The site on this target, 5-formyltetrahydrofolate cyclo-ligase from Caldicellulosiruptor, poses a problem of mixed chemistry. Its helices present leucine, isoleucine and tyrosine among arginines and lysines, so a binder must cover a greasy patch while accommodating the positive charge around it.

Target sequence: MVKRKIRKVIGIRRKLVEPRKKLYLDILVYRNLKKLLSTFEFQTIFIYMSLPYEVDTKRIMEYLLKKNKKVYVPKVVNSAEMVACEYKGENKLHRNKLGILEPSSTQQIPPSQIDVCIVPIVAFDKDLNRVGFGKGYYDRFLKKAAQHCVKVGVAYHFQKVKKIRAEEHDVKLDVIVTDRLVLLQKNSYRGEYDEKDTT

Starting design, an 83-residue minibinder: DPVEELRKAVKEVVSKGPDDEEVKKILKLFKEVLKNNKDMSSDSREEILDLLFEVMDYVGDDEEIYNLIVDIFKLLVSSESNQ

All structures and binding changes here come from a computational model's assessment of predicted interfaces, and none is measured. The binder's helix 3 faces target I27, Y30, R31, K34, R59 and K66, while its helix 4 covers target R20, L23 and Y24. Substitutions always refer to the binder, and each variant is built on and compared with the best design so far, initially the starting design.

E46L+Y66F is a large predicted setback. In the starting design, binder E46 on helix 3 hydrogen-bonds to target Y30 and forms salt bridges with K34 and R59, none of which leucine can do. Binder Y66, resting on target Y24, loses only its hydroxyl. The variant has no reliable pose, so blaming the lost carboxylate is an inference.

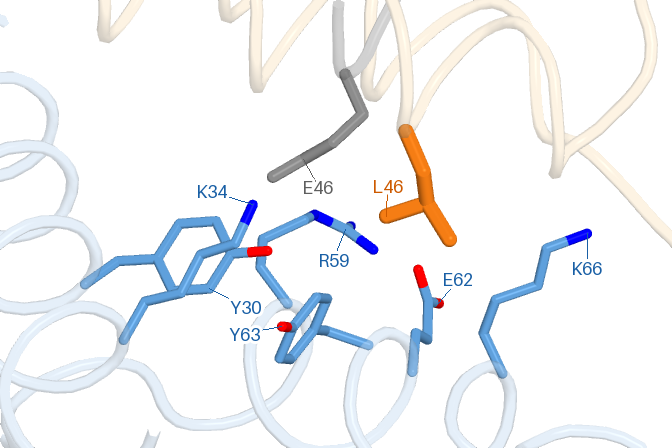
E46L near target Y30, K34 and R59, with the old side chain gray, the new one orange and target residues blue. Here and below, any dashes link polar atoms that lie close in one sampled model; the text goes by what most predictions agree on, which may be fewer bonds.

E46R+F73L falls far below the starting design in prediction. Arginine brings positive charge toward target K34 and R59, while leucine shrinks helix 4's cover over target L23, Y24 and I27. Repulsion is plausible, though the binder cannot be placed with confidence.

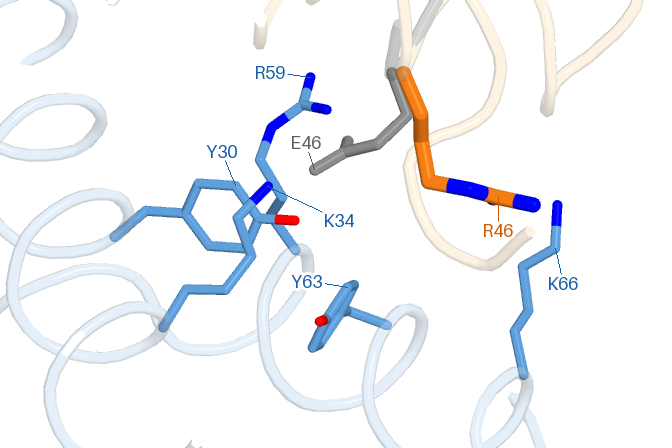
E46R laid onto the earlier pose, near target Y30, K34 and R59.

The N67Q+V70Q+F73I variant is modelled as a much weaker binder. Binder N67 originally just grazes target R20, whereas V70 lies against R20 and Y24. A polar glutamine may suit that contact poorly, but the ring at binder position 73 is also gone, and no dependable pose separates the effects.

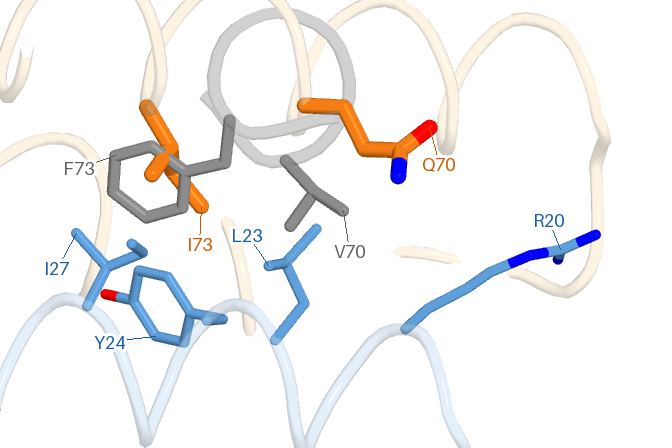
F73I and V70Q beside target R20, L23, Y24 and I27.

M56D+V70Q+K74D seems to hurt predicted binding badly, leaving the pose uncertain. Aspartate at 74 could relieve the repulsion between binder K74 and target R20. However, V70 again turns polar, and M56D puts a charge where methionine skims target Y24 and L28, which may cost more.

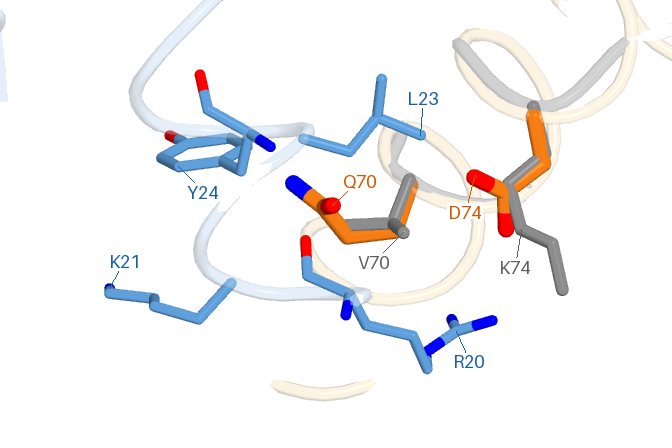
V70Q and K74D laid onto the earlier pose, near target R20, L23 and Y24.

L49N+D50E+V70I amounts to a major computed loss, with no settled pose. Binder L49 normally nestles against target I27, Y30 and R59, a largely nonpolar contact for which asparagine is probably ill suited. The other substitutions keep their chemistry but enlarge the partners of target K34 and Y24.

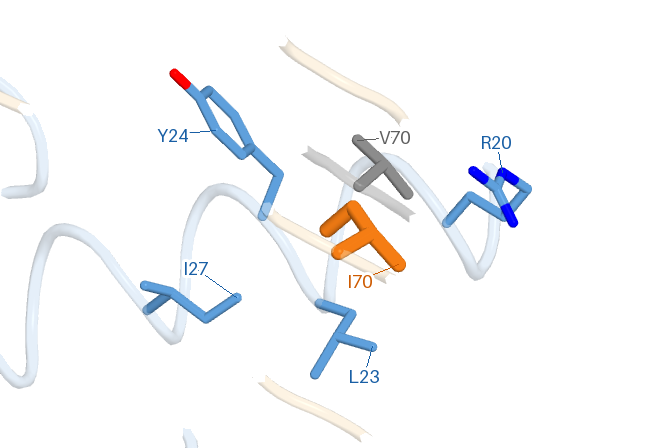
V70I among target R20, L23, Y24 and I27.

L49I+D57E+V70I also greatly underperforms the starting design in the model. All three are conservative: the isoleucines remain hydrophobic, and glutamate keeps the charge with which binder D57 pairs with target R31. Shape and reach may matter, but without a trustworthy pose the contacts offer no explanation.

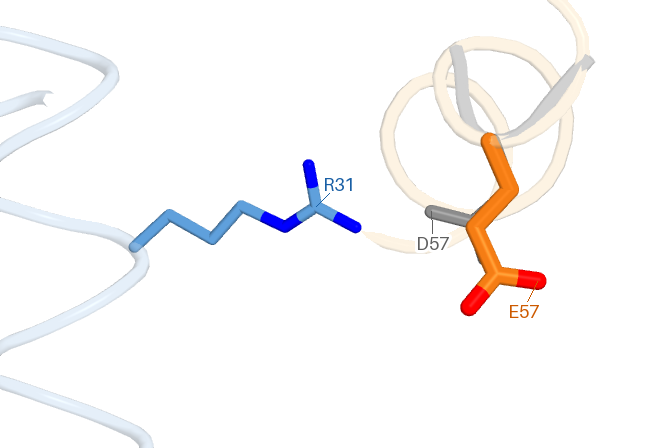
D57E laid onto the earlier pose, beside target R31.

The D43W+F53W+Y66D variant is expected to bind far more weakly. It gives up binder D43's salt bridge to target K66, enlarges the ring lying on target I27 and R31, and offers target Y24 a charge instead of an aromatic partner. Any of these could account for its poorly defined pose.

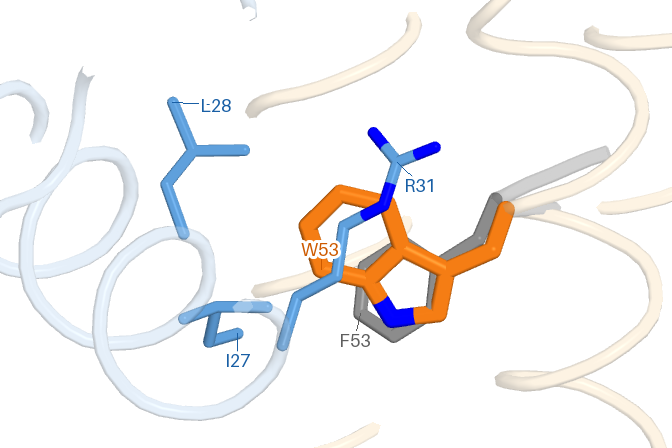
F53W laid onto the earlier pose, near target I27, L28 and R31.

N67W+V70D+F73V appears very damaging to modelled binding, and no convincing complex emerges. Helix 4 gains bulk near target R20, a charge against Y24 and a much smaller side chain over L23 and I27. Together these probably spoil its nonpolar face.

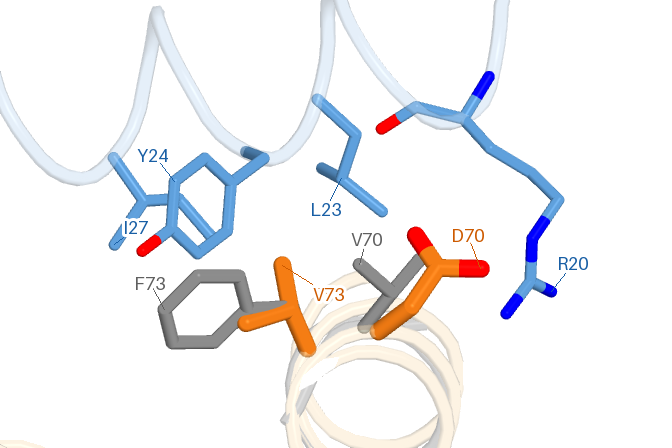
F73V and V70D laid onto the earlier pose, near target R20, L23, Y24 and I27.

For E46D+L49A+D71A, the prediction is a severe setback. Aspartate shortens the reach toward target Y30, K34 and R59, alanine at 49 offers little to I27, and D71A removes a salt bridge to target R20. The pose is unresolved, and the losses may be cumulative.

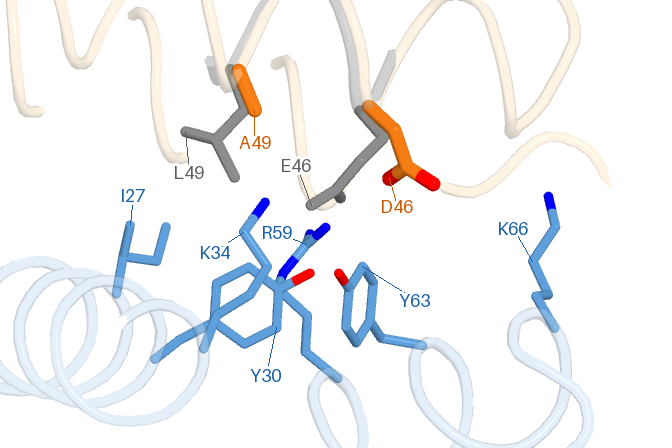
E46D and L49A laid onto the earlier pose, near target I27, Y30, K34 and R59.

L29F+R45G+V77Q outperforms the starting design in prediction and is carried forward. Binder positions 29 (helix 2) and 45 (helix 3) have no persistent target contact before or after. On helix 4, V77 leans on target L23, whereas Q77 only brushes L23 and R59. Elsewhere, binder E46 gains target Y63, F53 gains Y30 and M56 gains L28, while L49 loses I27. Helix 3 may be seated better, and removing an arginine may suit this basic site, but no single substitution can be credited.

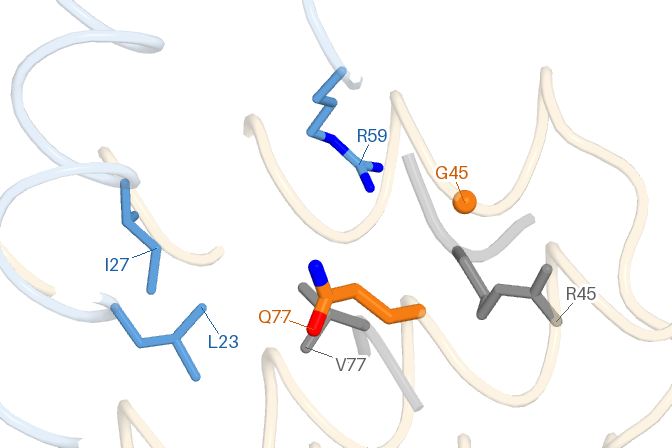
V77Q and R45G, with target L23, I27 and R59.

The F73I+K74Q variant is predicted to bind more strongly than the best design so far, and both substitutions are kept. Binder F73, by now touching target L23, I27 and R59, becomes an isoleucine touching only I27, and binder L49 regains I27. Glutamine at 74 preserves the contact with target L23 and replaces a like-charge encounter with R20 by a hydrogen bond, a plausible source of the gain. The earlier loss with F73I evidently depended on its companions or background.

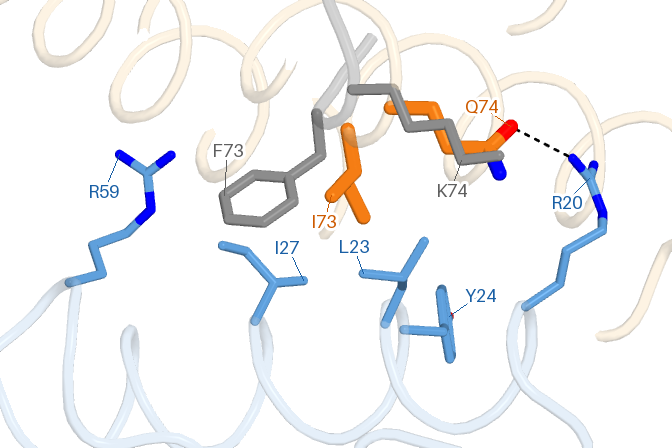
F73I and K74Q near target R20, L23, I27 and R59.

D43P+E46V+F53M looks strongly harmful to computed binding. Binder D43 has only a marginal contact with target K66 at this stage, but proline can disturb a helix. Valine cannot sustain E46's polar network, and methionine replaces the ring spanning target I27, Y30 and R31. No credible pose remains to distinguish these causes.

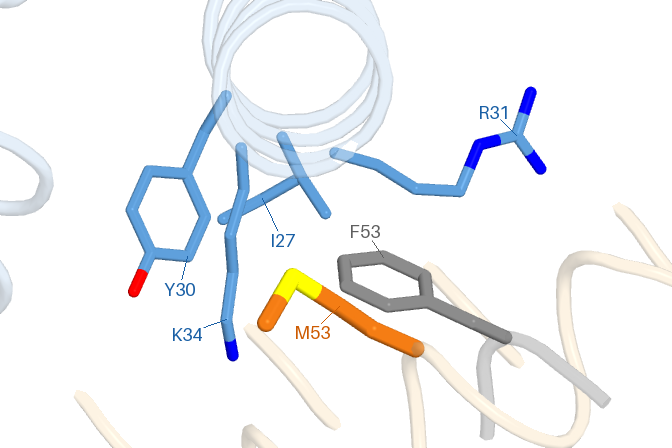
F53M beside target I27, Y30, R31 and K34.

F53Y+Y66K is a steep setback in the model, without a secure pose. Tyrosine adds a hydroxyl to the ring lying against target I27, Y30 and R31, where it may lack room or a partner. Lysine replaces binder Y66, which now hydrogen-bonds to the backbone of target K21 and rests on K21 and Y24.

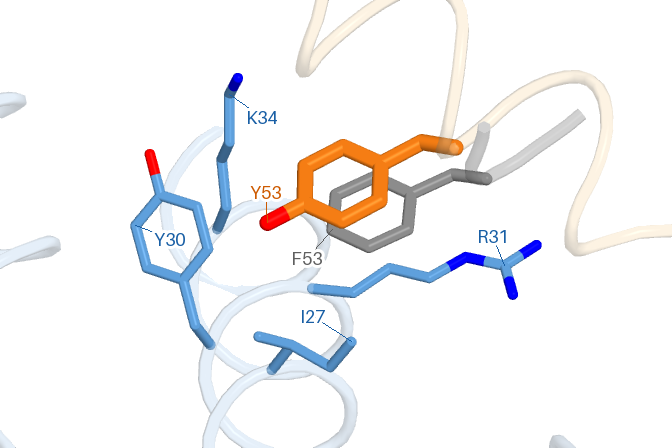
F53Y beside target I27, Y30, R31 and K34.

L49W+M56W+N67W ranks far beneath the best design so far in predicted binding. Tryptophans replace binder L49 against target I27 and Y30, M56 against Y24 and L28, and N67, which now hydrogen-bonds to R20. Crowding is a reasonable guess, although the model finds no clear placement.

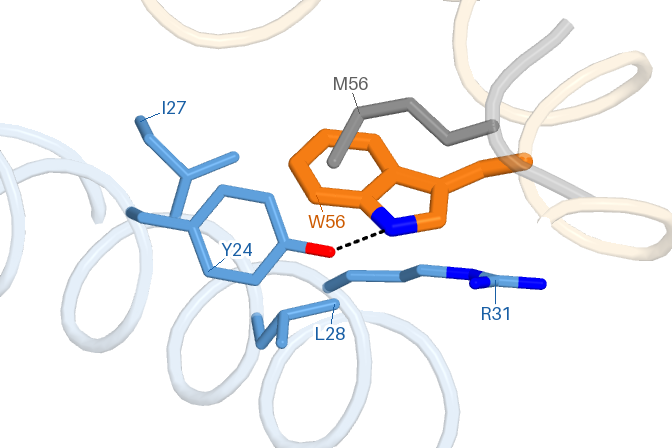
M56W near target Y24, I27, L28 and R31.

The L49A+D57G+E80R variant is computed to be a far weaker binder, of uncertain pose. Besides trimming the leucine on target I27 and Y30, it removes the acids paired with target R31 and R59. The new arginine at binder position 80 may also repel R59.

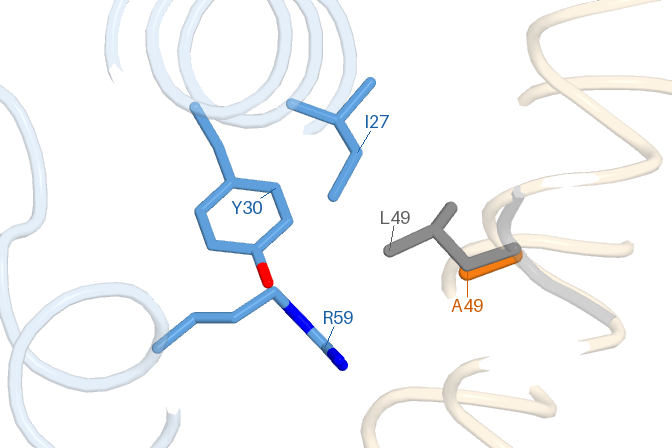
L49A laid onto the earlier pose, near target I27, Y30 and R59.

L49T+Y66W+D71L seems to reduce predicted binding sharply and yields no reliable complex. Threonine offers less nonpolar surface to target I27, tryptophan lacks the hydroxyl available to the K21 backbone, and leucine cannot pair with R20. Every variant altering binder L49 has fared badly, though always with other substitutions present.

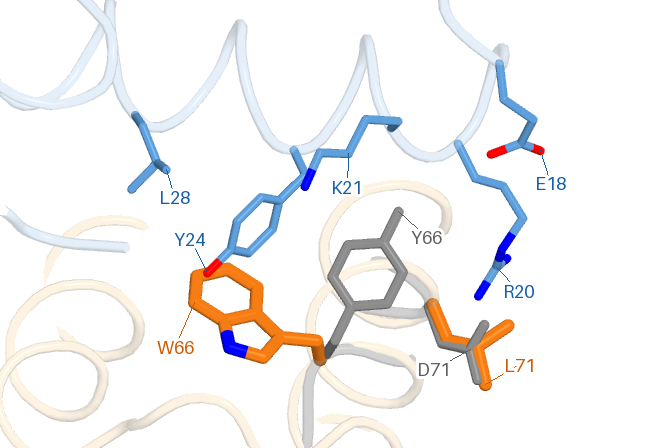
Y66W and D71L laid onto the earlier pose, near target R20, K21 and Y24.

I26L+Y66K+S81K is a predicted improvement and is carried forward. Binder positions 26 (helix 2) and 81 (helix 4) make no lasting target contact in either form. The new binder K66 still lies on target Y24, presumably through its methylene chain, but the contacts with K21 disappear, as does a hydrogen bond from binder N67 to R20. These contacts do not explain the gain. Tolerance of Y66K here casts suspicion on F53Y in the earlier pair, although the accompanying substitutions differ.

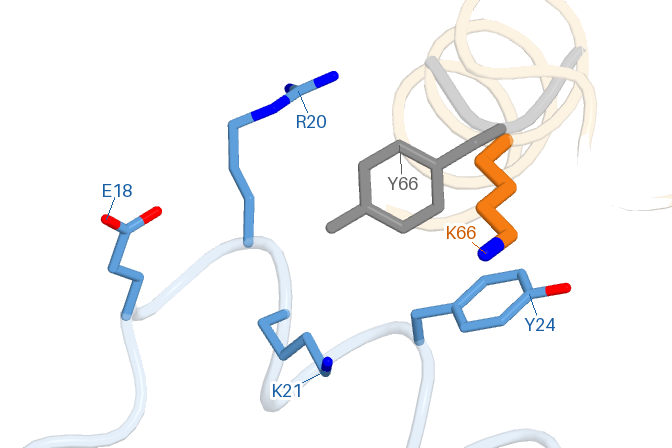
Y66K near target R20, K21 and Y24.

S42T+F53L underperforms the best design so far in prediction. On helix 3, S42 hydrogen-bonds to target K66, which threonine hardly reaches. Leucine at 53 keeps target Y30 and R31 but loses I27 and a backbone hydrogen bond with R31. Binder M56 picks up I27, while E46 trades target Y30 and K34 for a salt bridge with target K66. The smaller side chain may let helix 3 shift, though S42T could contribute.

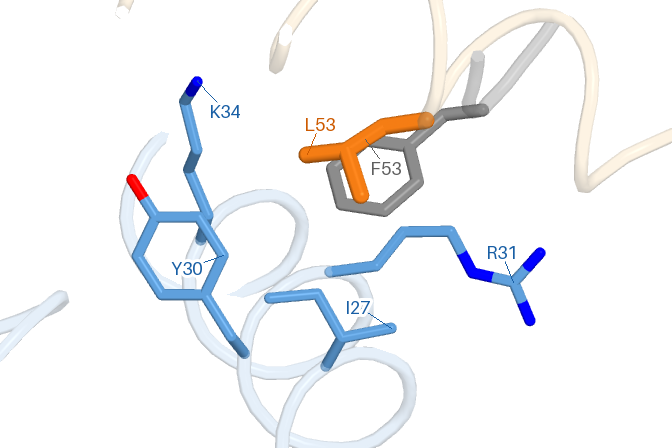
F53L beside target I27, Y30, R31 and K34.

The best design overall carries I26L+L29F+R45G+Y66K+F73I+K74Q+V77Q+S81K. It is predicted to bind far better than the starting design, with a confidently modelled interface.

Final sequence: DPVEELRKAVKEVVSKGPDDEEVKKLLKFFKEVLKNNKDMSSDSGEEILDLLFEVMDYVGDDEEIKNLIVDIIQLLQSSEKNQ

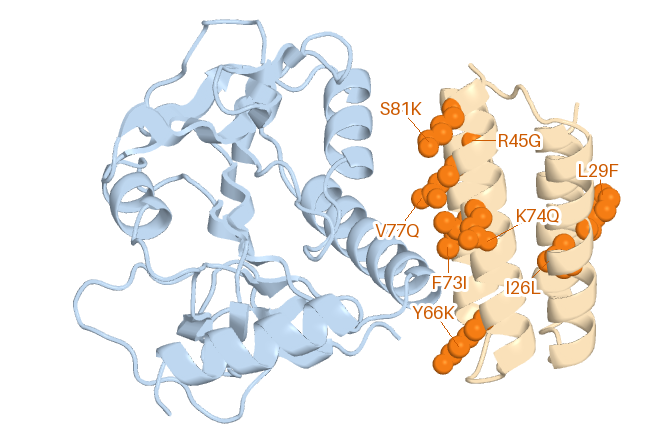
The final complex, with the target pale blue, the binder pale orange and side chains that differ from the start as orange spheres.

For this target, the predictions favor a nonpolar center bordered by acids. On binder helix 3, they favor leucine at 49 and phenylalanine at 53 over target I27 and Y30, with methionine at 56 on Y24 and L28. On helix 4, I69, V70 and I73 cover target Y24 and I27, and position 66 need not be aromatic. Around this center, binder E46 engages target Y30, K34 and R59, while binder D43, D50, D57, D71 and E80 pair with target K66, K34, R31, R20 and R59, respectively. Small polar S42 suits target K66, and neutral Q74 appears preferable to lysine beside target R20.

The predictions disfavor removing or reversing those acids, placing polar side chains or tryptophans in the center, and even conservative replacement of binder L49, F53 or V70. Because every variant combines substitutions, these preferences for individual positions remain inferences.